# Binding the loops of a bacterial class II aldolase

A histidine sits in a surface loop of our target, with an arginine on one side and an aspartate on the other. The protein is a bacterial member of the class II aldolase/adducin family, and we approach it with a 91-residue minibinder. Every structure and outcome here comes from a prediction model, and none has been tested experimentally.

The target: MDADLVKHLVHAAAVLNSIGCLPATDGNFSVRSGSRKAIVTRKGLEKRSLSRADLIEVDIDDVQPHEASSEWKLHRELYLARHDVNAILHVHAPELAVFVAAGKIPDVKLLMEAEMTLGRIAMIPYAEPGTSKVGELAVKHGANCGVLLLERHGVVAVGTSISEALHRIERAEFLARVQLRMKLL

The starting binder: GGVKFNKAVAQIKDKELRDLVSDVMESFFQKDKKKFKKHFKEFVKQAKKVGMSDEEIKQLAKDMADLMKSYPDVFDYFFKSEEEFLGLLND

Folding the sequences together gives this model.
Amino acid sequence: MDADLVKHLVHAAAVLNSIGCLPATDGNFSVRSGSRKAIVTRKGLEKRSLSRADLIEVDIDDVQPHEASSEWKLHRELYLARHDVNAILHVHAPELAVFVAAGKIPDVKLLMEAEMTLGRIAMIPYAEPGTSKVGELAVKHGANCGVLLLERHGVVAVGTSISEALHRIERAEFLARVQLRMKLL
Amino acid sequence: GGVKFNKAVAQIKDKELRDLVSDVMESFFQKDKKKFKKHFKEFVKQAKKVGMSDEEIKQLAKDMADLMKSYPDVFDYFFKSEEEFLGLLND
């Protein structure tokens, strides 16, 4: 496995944990590692202290590698459909979870940085986690979007790099917090 | 900027051709000029092998250029213009 990609995934996990996005064993991450392979988180792990041992390299054509995250099919469908996506971070972000549960999208026009960097945020219809349907709907409804809200489930950010996907989660989560707190004014 | 290309690739039935698209795009984002040129030549060769016309291959390459130009910092590392990129079809 490429050491720099592992280092960036470990860093992303630490940042996401510091803002409460990785409760329990929730969340899974992947990054393209060349030769149609990806590095992905193993199934059934707490990601708050992610290490190299928690990662495996898989063929993107493998529908469900034995030890990969149970949500690998979602990552795979996005990689097969979107050739500008090189990293995928799936999390359960606290402030965005309110929007995910309510079936609502935060308004990127509230903050200049959010509008400039997040663009359109997509709401993806519910599908049972771990099934191929989640990825099919994410591809269908989330084309050209960097942030996908999975109804009743969580958040997916994509990017050309791990850093871009991470920043998208951080900015979207901050936007959600601002919007929710504005109701107190 | 990439929806047209991604949709066009989704219609390709030949797996080897789809795999070569992935190799081209991976090498593009890696800023690997040598791999990009190699994989792009293989892509064109395979596209011809599966029966795509010169016009179809040119249109697919134009759609690819539109996606790549959505990332100007990476695109400008390889090419000065779309015309320069499309010039690779003549090699």
């Amino acid at each position: 496995m490429d050491a720099d990609l592992v280092k960036h995934l470990v860093h992303a996990a630490a940042v996401l944990n510091s803002i409460g996005c990785l409760p329990a064993t929730d969340g899974n991450f992947s990054v393209r590692s060349g030769s149609r392979k990806a590095i992905v988180t193993r199934k059934g792990l707490e990601k708050r202290s992610l290490s190299r041992a928690d990662l495996i390299e898989v063929d993107i054509d493998d529908v469900q590698p034995h030890e990969a995250s149970s949500e690998w099919k979602l990552h795979r469908e996005l990689y097969l459909a979107r050739h500008d996506v090189n990293a995928i971070l799936h999390v359960h972000a606290p402030e965005l979870a309110v929007f995910v549960a309510a079936g609502k999208i935060p308004d990127v026009k509230l903050l200049m940085e959010a509008e400039m960097t997040l663009g359109r945020i997509a709401m993806i219809p519910y599908a049972e986690p771990g099934t191929s349907k989640v990825g099919e709907l994410a591809v269908k409804h989330g084309a050209n979007c960097g942030v996908l809200l999975l109804e009743r489930h969580g958040v997916v950010a994509v990017g050309t790099s791990i850093s871009e996907a991470l920043h998208r989660i951080e900015r979207a989560e901050f936007l959600a917090r601002v919007q929710l707190r504005m109701k107190l004014l | 900027g990439g929806v047209k290309f991604n949709k066009a690739v989704a219609q390709i039935k030949d797996k080897e051709l789809r795999d070569l698209v992935s190799d081209v795009m991976e090498s593009f984002f890696q800023k690997d000029k040598k791999k990009f040129k190699k994989h792009f030549k293989e892509f064109v060769k395979q596209a011809k092998k599966v029966g795509m016309s010169d016009e179809e291959i040119k249109q697919l390459a134009k759609d690819m250029a539109d996606l790549m130009k959505s990332y100007p910092d990476v695109f400008d590392y390889f090419f000065k213009s779309e015309e320069e990129f499309l010039g690779l079809l003549n090699d």

That histidine is His83, and the binder's Phe5, Val9, Val21 and Met25 pack against it. A second patch of the target runs along a strand and into a loop, from Arg32 to Arg36. We compare each mutant with the incumbent, the best design so far, beginning with the starting binder.

## Helix 2 and the rim of the histidine loop

We begin with S22P, in the binder's second helix, where Ser22 rests on the target's Arg36. The mutant is predicted to bind worse. Proline lies against target Ser35 instead, and binder Asp23 trades its salt bridge with Arg36 for a hydrogen bond to Ser35. The binder's Glu26 also loses its salt bridge to Arg32, and Met25 leaves His83. Proline lacks a backbone NH, so it may disturb the helix.

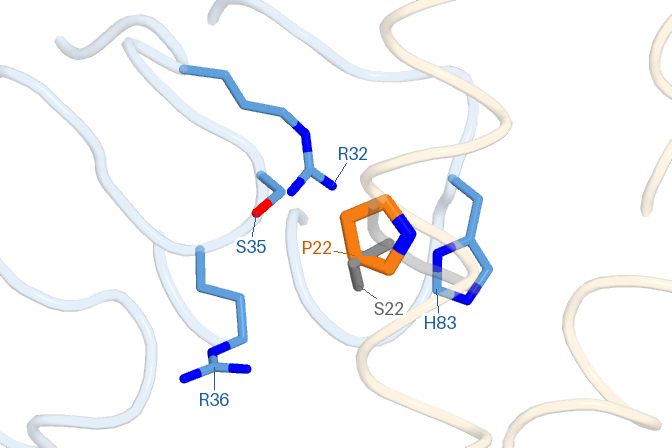
S22P near target Arg32, Ser35, Arg36 and His83, with the old side chain gray, the new one orange and the target's residues blue. The close-ups each come from a single predicted structure, whose polar contacts are dashed; the description keeps to bonds found in a majority of the models.

Next comes F29Y. The binder's Phe29 packs against target Asp84, Asn86 and Thr160. Predicted affinity decreases sharply, and the model finds no reliable placement for the binder. Only a hydroxyl has been added, so perhaps this spot lacks room for it or a partner to satisfy it.

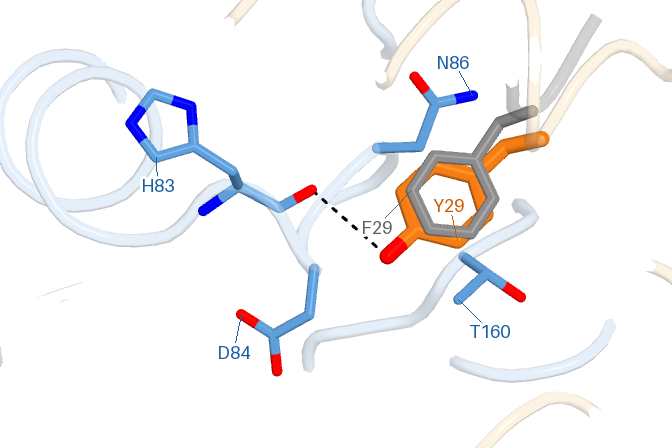
F29Y beside target His83, Asp84, Asn86 and Thr160.

In N6S/V9I/L67K, three binder residues change. Asn6 touches target Arg82 and hydrogen-bonds to the His83 backbone, Val9 lies on His83, and Leu67 meets Asp84. The mutant underperforms badly in silico, with no trustworthy pose. Serine may be too short for the backbone bond, but we cannot separate the three changes.

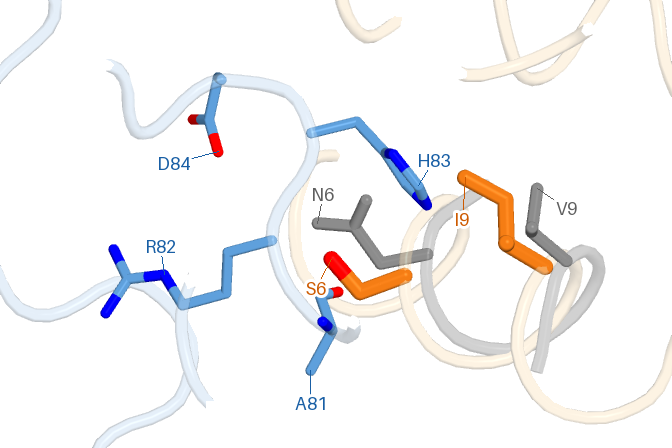
N6S and V9I, laid onto the earlier design's pose, with target Ala81, Arg82, His83 and Asp84.

Y71F removes the hydroxyl from a binder loop tyrosine that hydrogen-bonds to target Asp84 and packs on Asp84 and Thr160. This is computed to be strongly unfavorable, and the binding mode becomes uncertain. The likely reason is that the carboxylate needs a donor, which phenylalanine cannot supply.

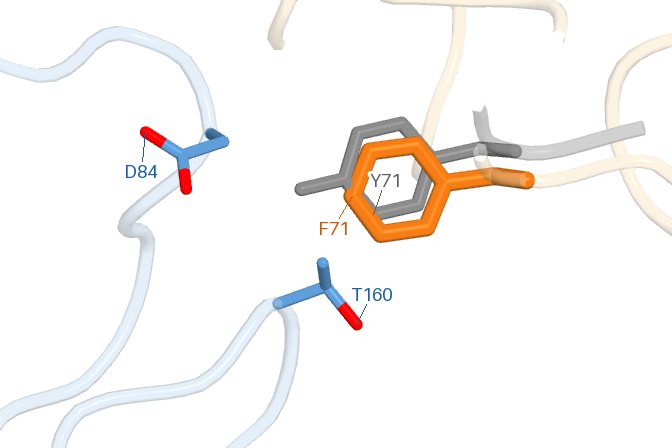
Y71F next to target Asp84 and Thr160.

With F29H we return to the ring lying on target Asp84, Asn86 and Thr160. The mutant is predicted to bind far worse, and no dependable complex emerges. Histidine is smaller and more polar than phenylalanine, so being aromatic seems insufficient here.

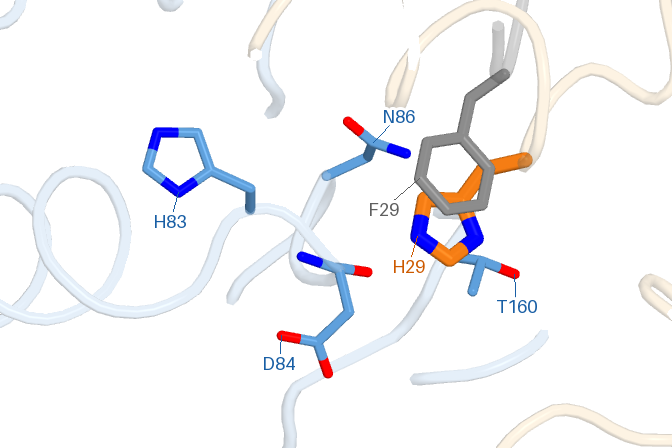
F29H among target His83, Asp84, Asn86 and Thr160.

V21L/D23E/E26Q works along helix 2. Val21 touches target His83, Asp23 pairs with Arg36, and Glu26 pairs with Arg32 while touching Gly34 and hydrogen-bonding to the backbone of Ser35 and Arg36. Predicted affinity decreases. Leu21 finds no lasting contact, Glu23 bonds to Ser35, and Gln26 lies on Arg32 and Ser35 and bonds to Asn86. The lost salt bridges may contribute, as may binder Ser22 leaving Arg36 and Phe29 leaving Asn86.

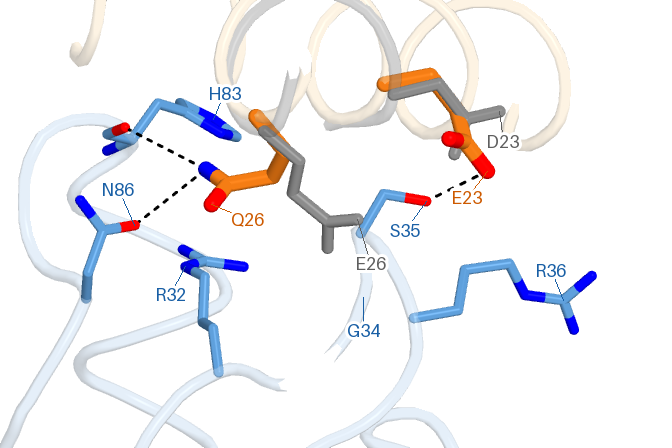
E26Q and D23E with target Arg32, Gly34, Ser35, Arg36 and Asn86.

## Helix 1 and the surface around Asp84

Now take F5N/N6Y/F29Y. Phe5 lies on target His83, Asn6 meets Arg82 and the His83 backbone, and Phe29 covers Asp84, Asn86 and Thr160. The combination is computed to be very unfavorable and cannot be placed with confidence. F29Y does that alone, so we learn little about the other two changes.

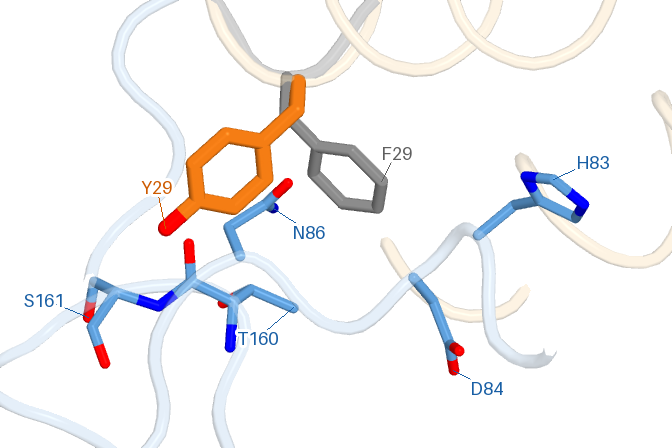
F29Y, laid onto the earlier design's pose, near target His83, Asp84, Asn86 and Thr160.

N6A isolates the asparagine that touches target Arg82 and bonds to the His83 backbone. Predicted affinity decreases steeply, leaving no credible pose. Alanine suits a helix but has no polar side chain, which suggests that this hydrogen bond helps anchor the binder.

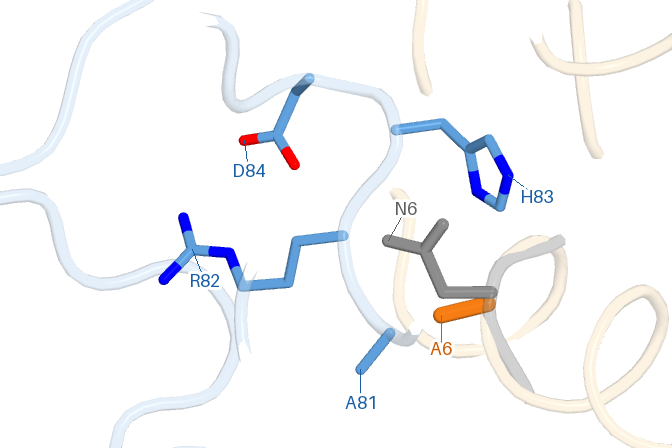
N6A facing target Ala81, Arg82, His83 and Asp84.

F29M puts a flexible chain in place of the ring on target Asp84, Asn86 and Thr160. It underperforms by a wide margin in silico, again without a convincing pose. Methionine is hydrophobic, so the site probably wants phenylalanine's flat, rigid shape as well.

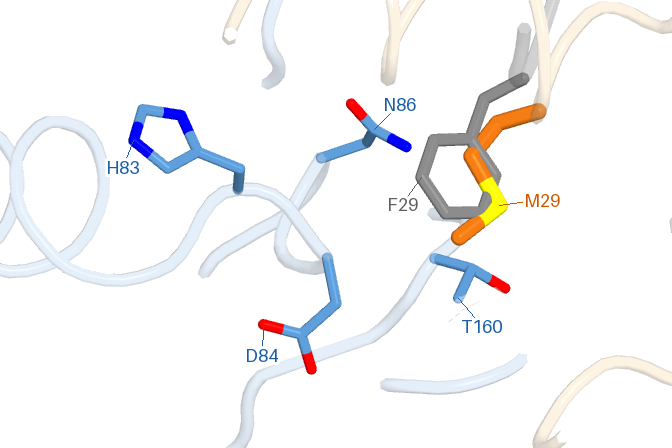
F29M with target His83, Asp84, Asn86 and Thr160.

D23E/E26I/F29L alters the binder's salt-bridge partners for Arg36 and Arg32, along with that same ring. It is predicted to bind much worse. Glu23 turns to target Ser35, Ile26 rests on Arg32 and Ser35, and Leu29 keeps Asp84 and Thr160 but misses Asn86. Both salt bridges are gone and the packing at position 29 is thinner, and any of these could matter.

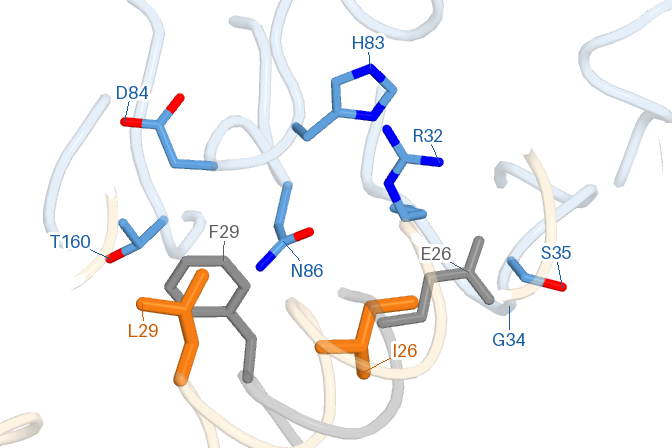
E26I and F29L with target Arg32, Ser35, Asp84, Asn86 and Thr160.

N6D/S22P/Y71H spans the interface. Asn6 meets target Arg82 and His83, Ser22 meets Arg36, and Tyr71 meets Asp84 and Thr160. This mutant outperforms the starting design in silico and becomes the incumbent, carrying all three changes forward.

Asp6 keeps the His83 backbone bond and packs on Ala81, Arg82 and His83, although it sits near the like-charged Asp84. His71 preserves the hydrogen bond to Asp84, and binder Leu67 now reaches His83. Pro22 only grazes Arg32 and Arg36, and the salt bridges of Asp23 and Glu26 disappear, as does the Met25 contact. Since S22P alone is computed to be unfavorable, the gain plausibly comes from Asp6, His71 or the combination.

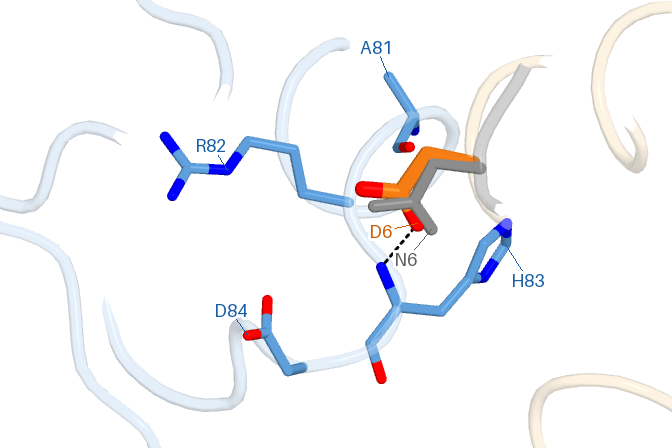
N6D beside target Ala81, Arg82, His83 and Asp84.

## The stretch from Arg32 to Arg36

On this background we make D19Q/P22E/E26A. Asp19 forms a salt bridge with target Arg36 and lies near Asp61, Pro22 brushes Arg32 and Arg36, and Glu26 now touches just Gly34. The result is computed to be highly unfavorable, with no reliable pose. Neutralizing Asp19 and shortening residue 26 could both loosen this side, but no change is isolated.

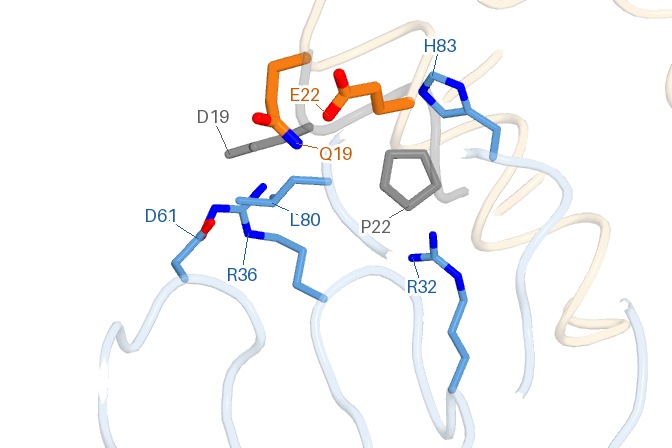
D19Q and P22E near target Arg32, Arg36 and Asp61.

E26F replaces only that glutamate on target Gly34. Predicted affinity increases greatly, and this mutant is our new incumbent. Phe26 spreads across Arg32, Ser33, Gly34 and Ser35, and binder Phe29 regains Asn86, although Lys15 loses its salt bridge to target Asp61. Glycine leaves the backbone exposed, and a flat ring probably covers it better than a glutamate that has already lost its charged partner.

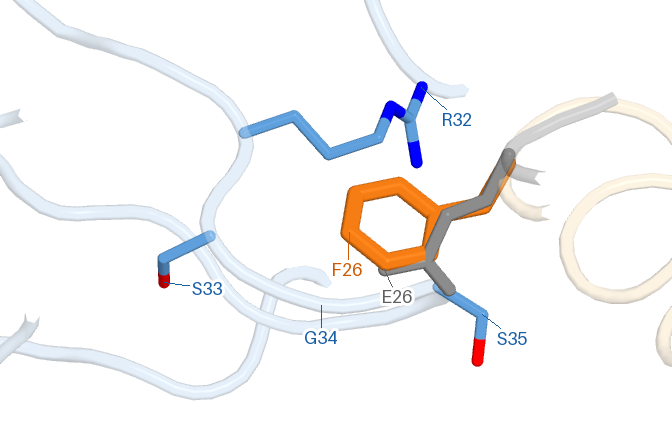
E26F over target Arg32, Ser33, Gly34 and Ser35.

F26N exchanges the ring spanning Arg32 to Ser35 for a small amide. The mutant is predicted to bind worse. Asn26 makes only glancing contact with target Arg32, Gly34 and Ser35, and binder Phe29 lets go of Asn86. That supports the idea that broad coverage matters here.

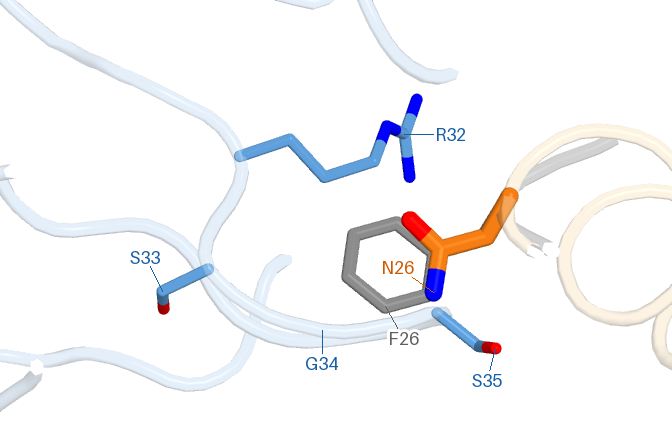
F26N against target Arg32, Ser33, Gly34 and Ser35.

## Helix 4 and both patches

L67M changes the binder leucine lying on target His83 and Asp84. Predicted affinity is essentially unchanged, and we keep leucine. Methionine touches the same residues, though binder Asp6 no longer packs on His83. A flexible hydrophobic chain of similar size apparently serves about as well.

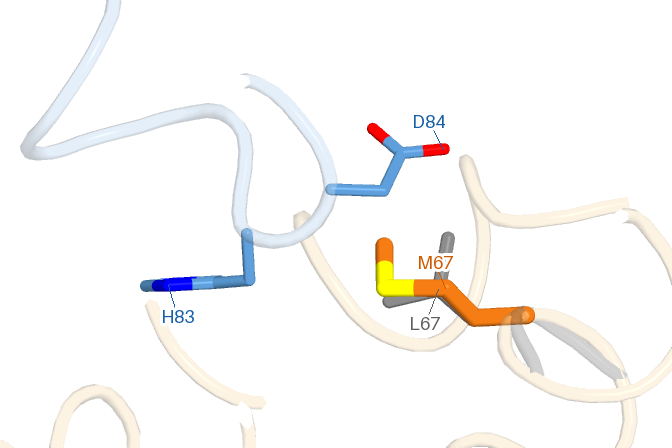
L67M next to target His83 and Asp84.

In D19E/F26N/L67F, we alter the aspartate paired with target Arg36, the ring over Arg32 to Ser35, and the leucine on His83 and Asp84. The mutant underperforms severely in silico and has no dependable pose. F26N alone costs less, so the longer acid or the bulkier residue 67 probably adds to the damage.

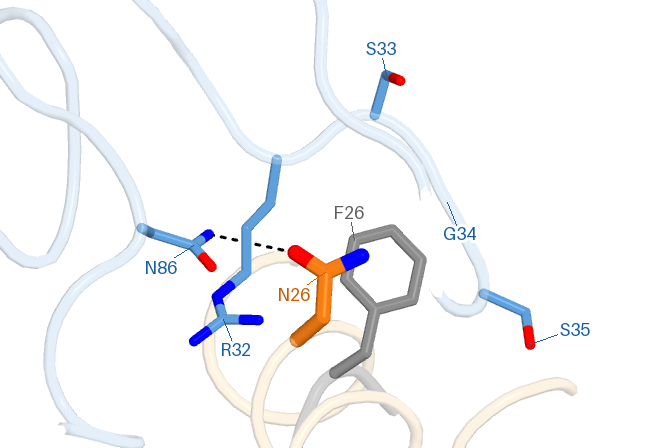
F26N with target Arg32, Ser33, Gly34, Ser35 and Asn86.

## The whole interface

The best design overall is N6D/S22P/E26F/Y71H. It is predicted to bind far better than the start, and its modelled interface is confident.

Its sequence: GGVKFDKAVAQIKDKELRDLVPDVMFSFFQKDKKKFKKHFKEFVKQAKKVGMSDEEIKQLAKDMADLMKSHPDVFDYFFKSEEEFLGLLND

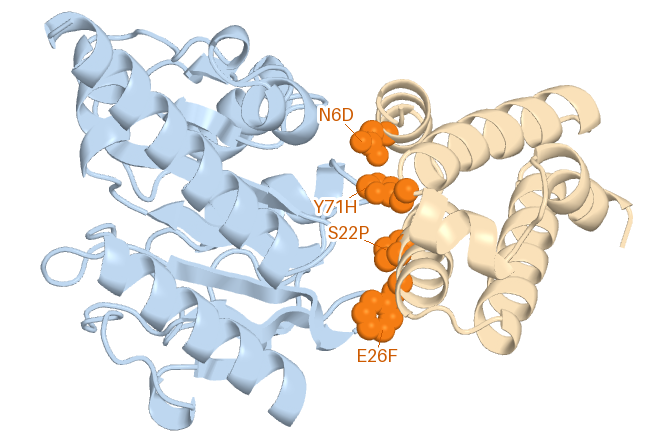
The final complex, with the target pale blue, the binder pale orange and the side chains that differ from the start as orange spheres.

What does this target want? The predictions favor hydrophobic packing around His83, supplied by binder Phe5, Val9, Val21 and Leu67, with methionine tolerated at 67. They favor polar partners for the same loop: aspartate or asparagine at position 6 for the His83 backbone, and a donor such as histidine or tyrosine at 71 for Asp84.

They also favor phenylalanine at 26, over target Arg32 to Ser35, and at 29, on Asp84, Asn86 and Thr160. Binder Asp19 keeps its salt bridge to Arg36, though it is never changed alone, and Pro22 shows no benefit by itself.

The predictions argue against alanine at 6, phenylalanine at 71, a small amide at 26, and tyrosine, histidine or methionine at 29.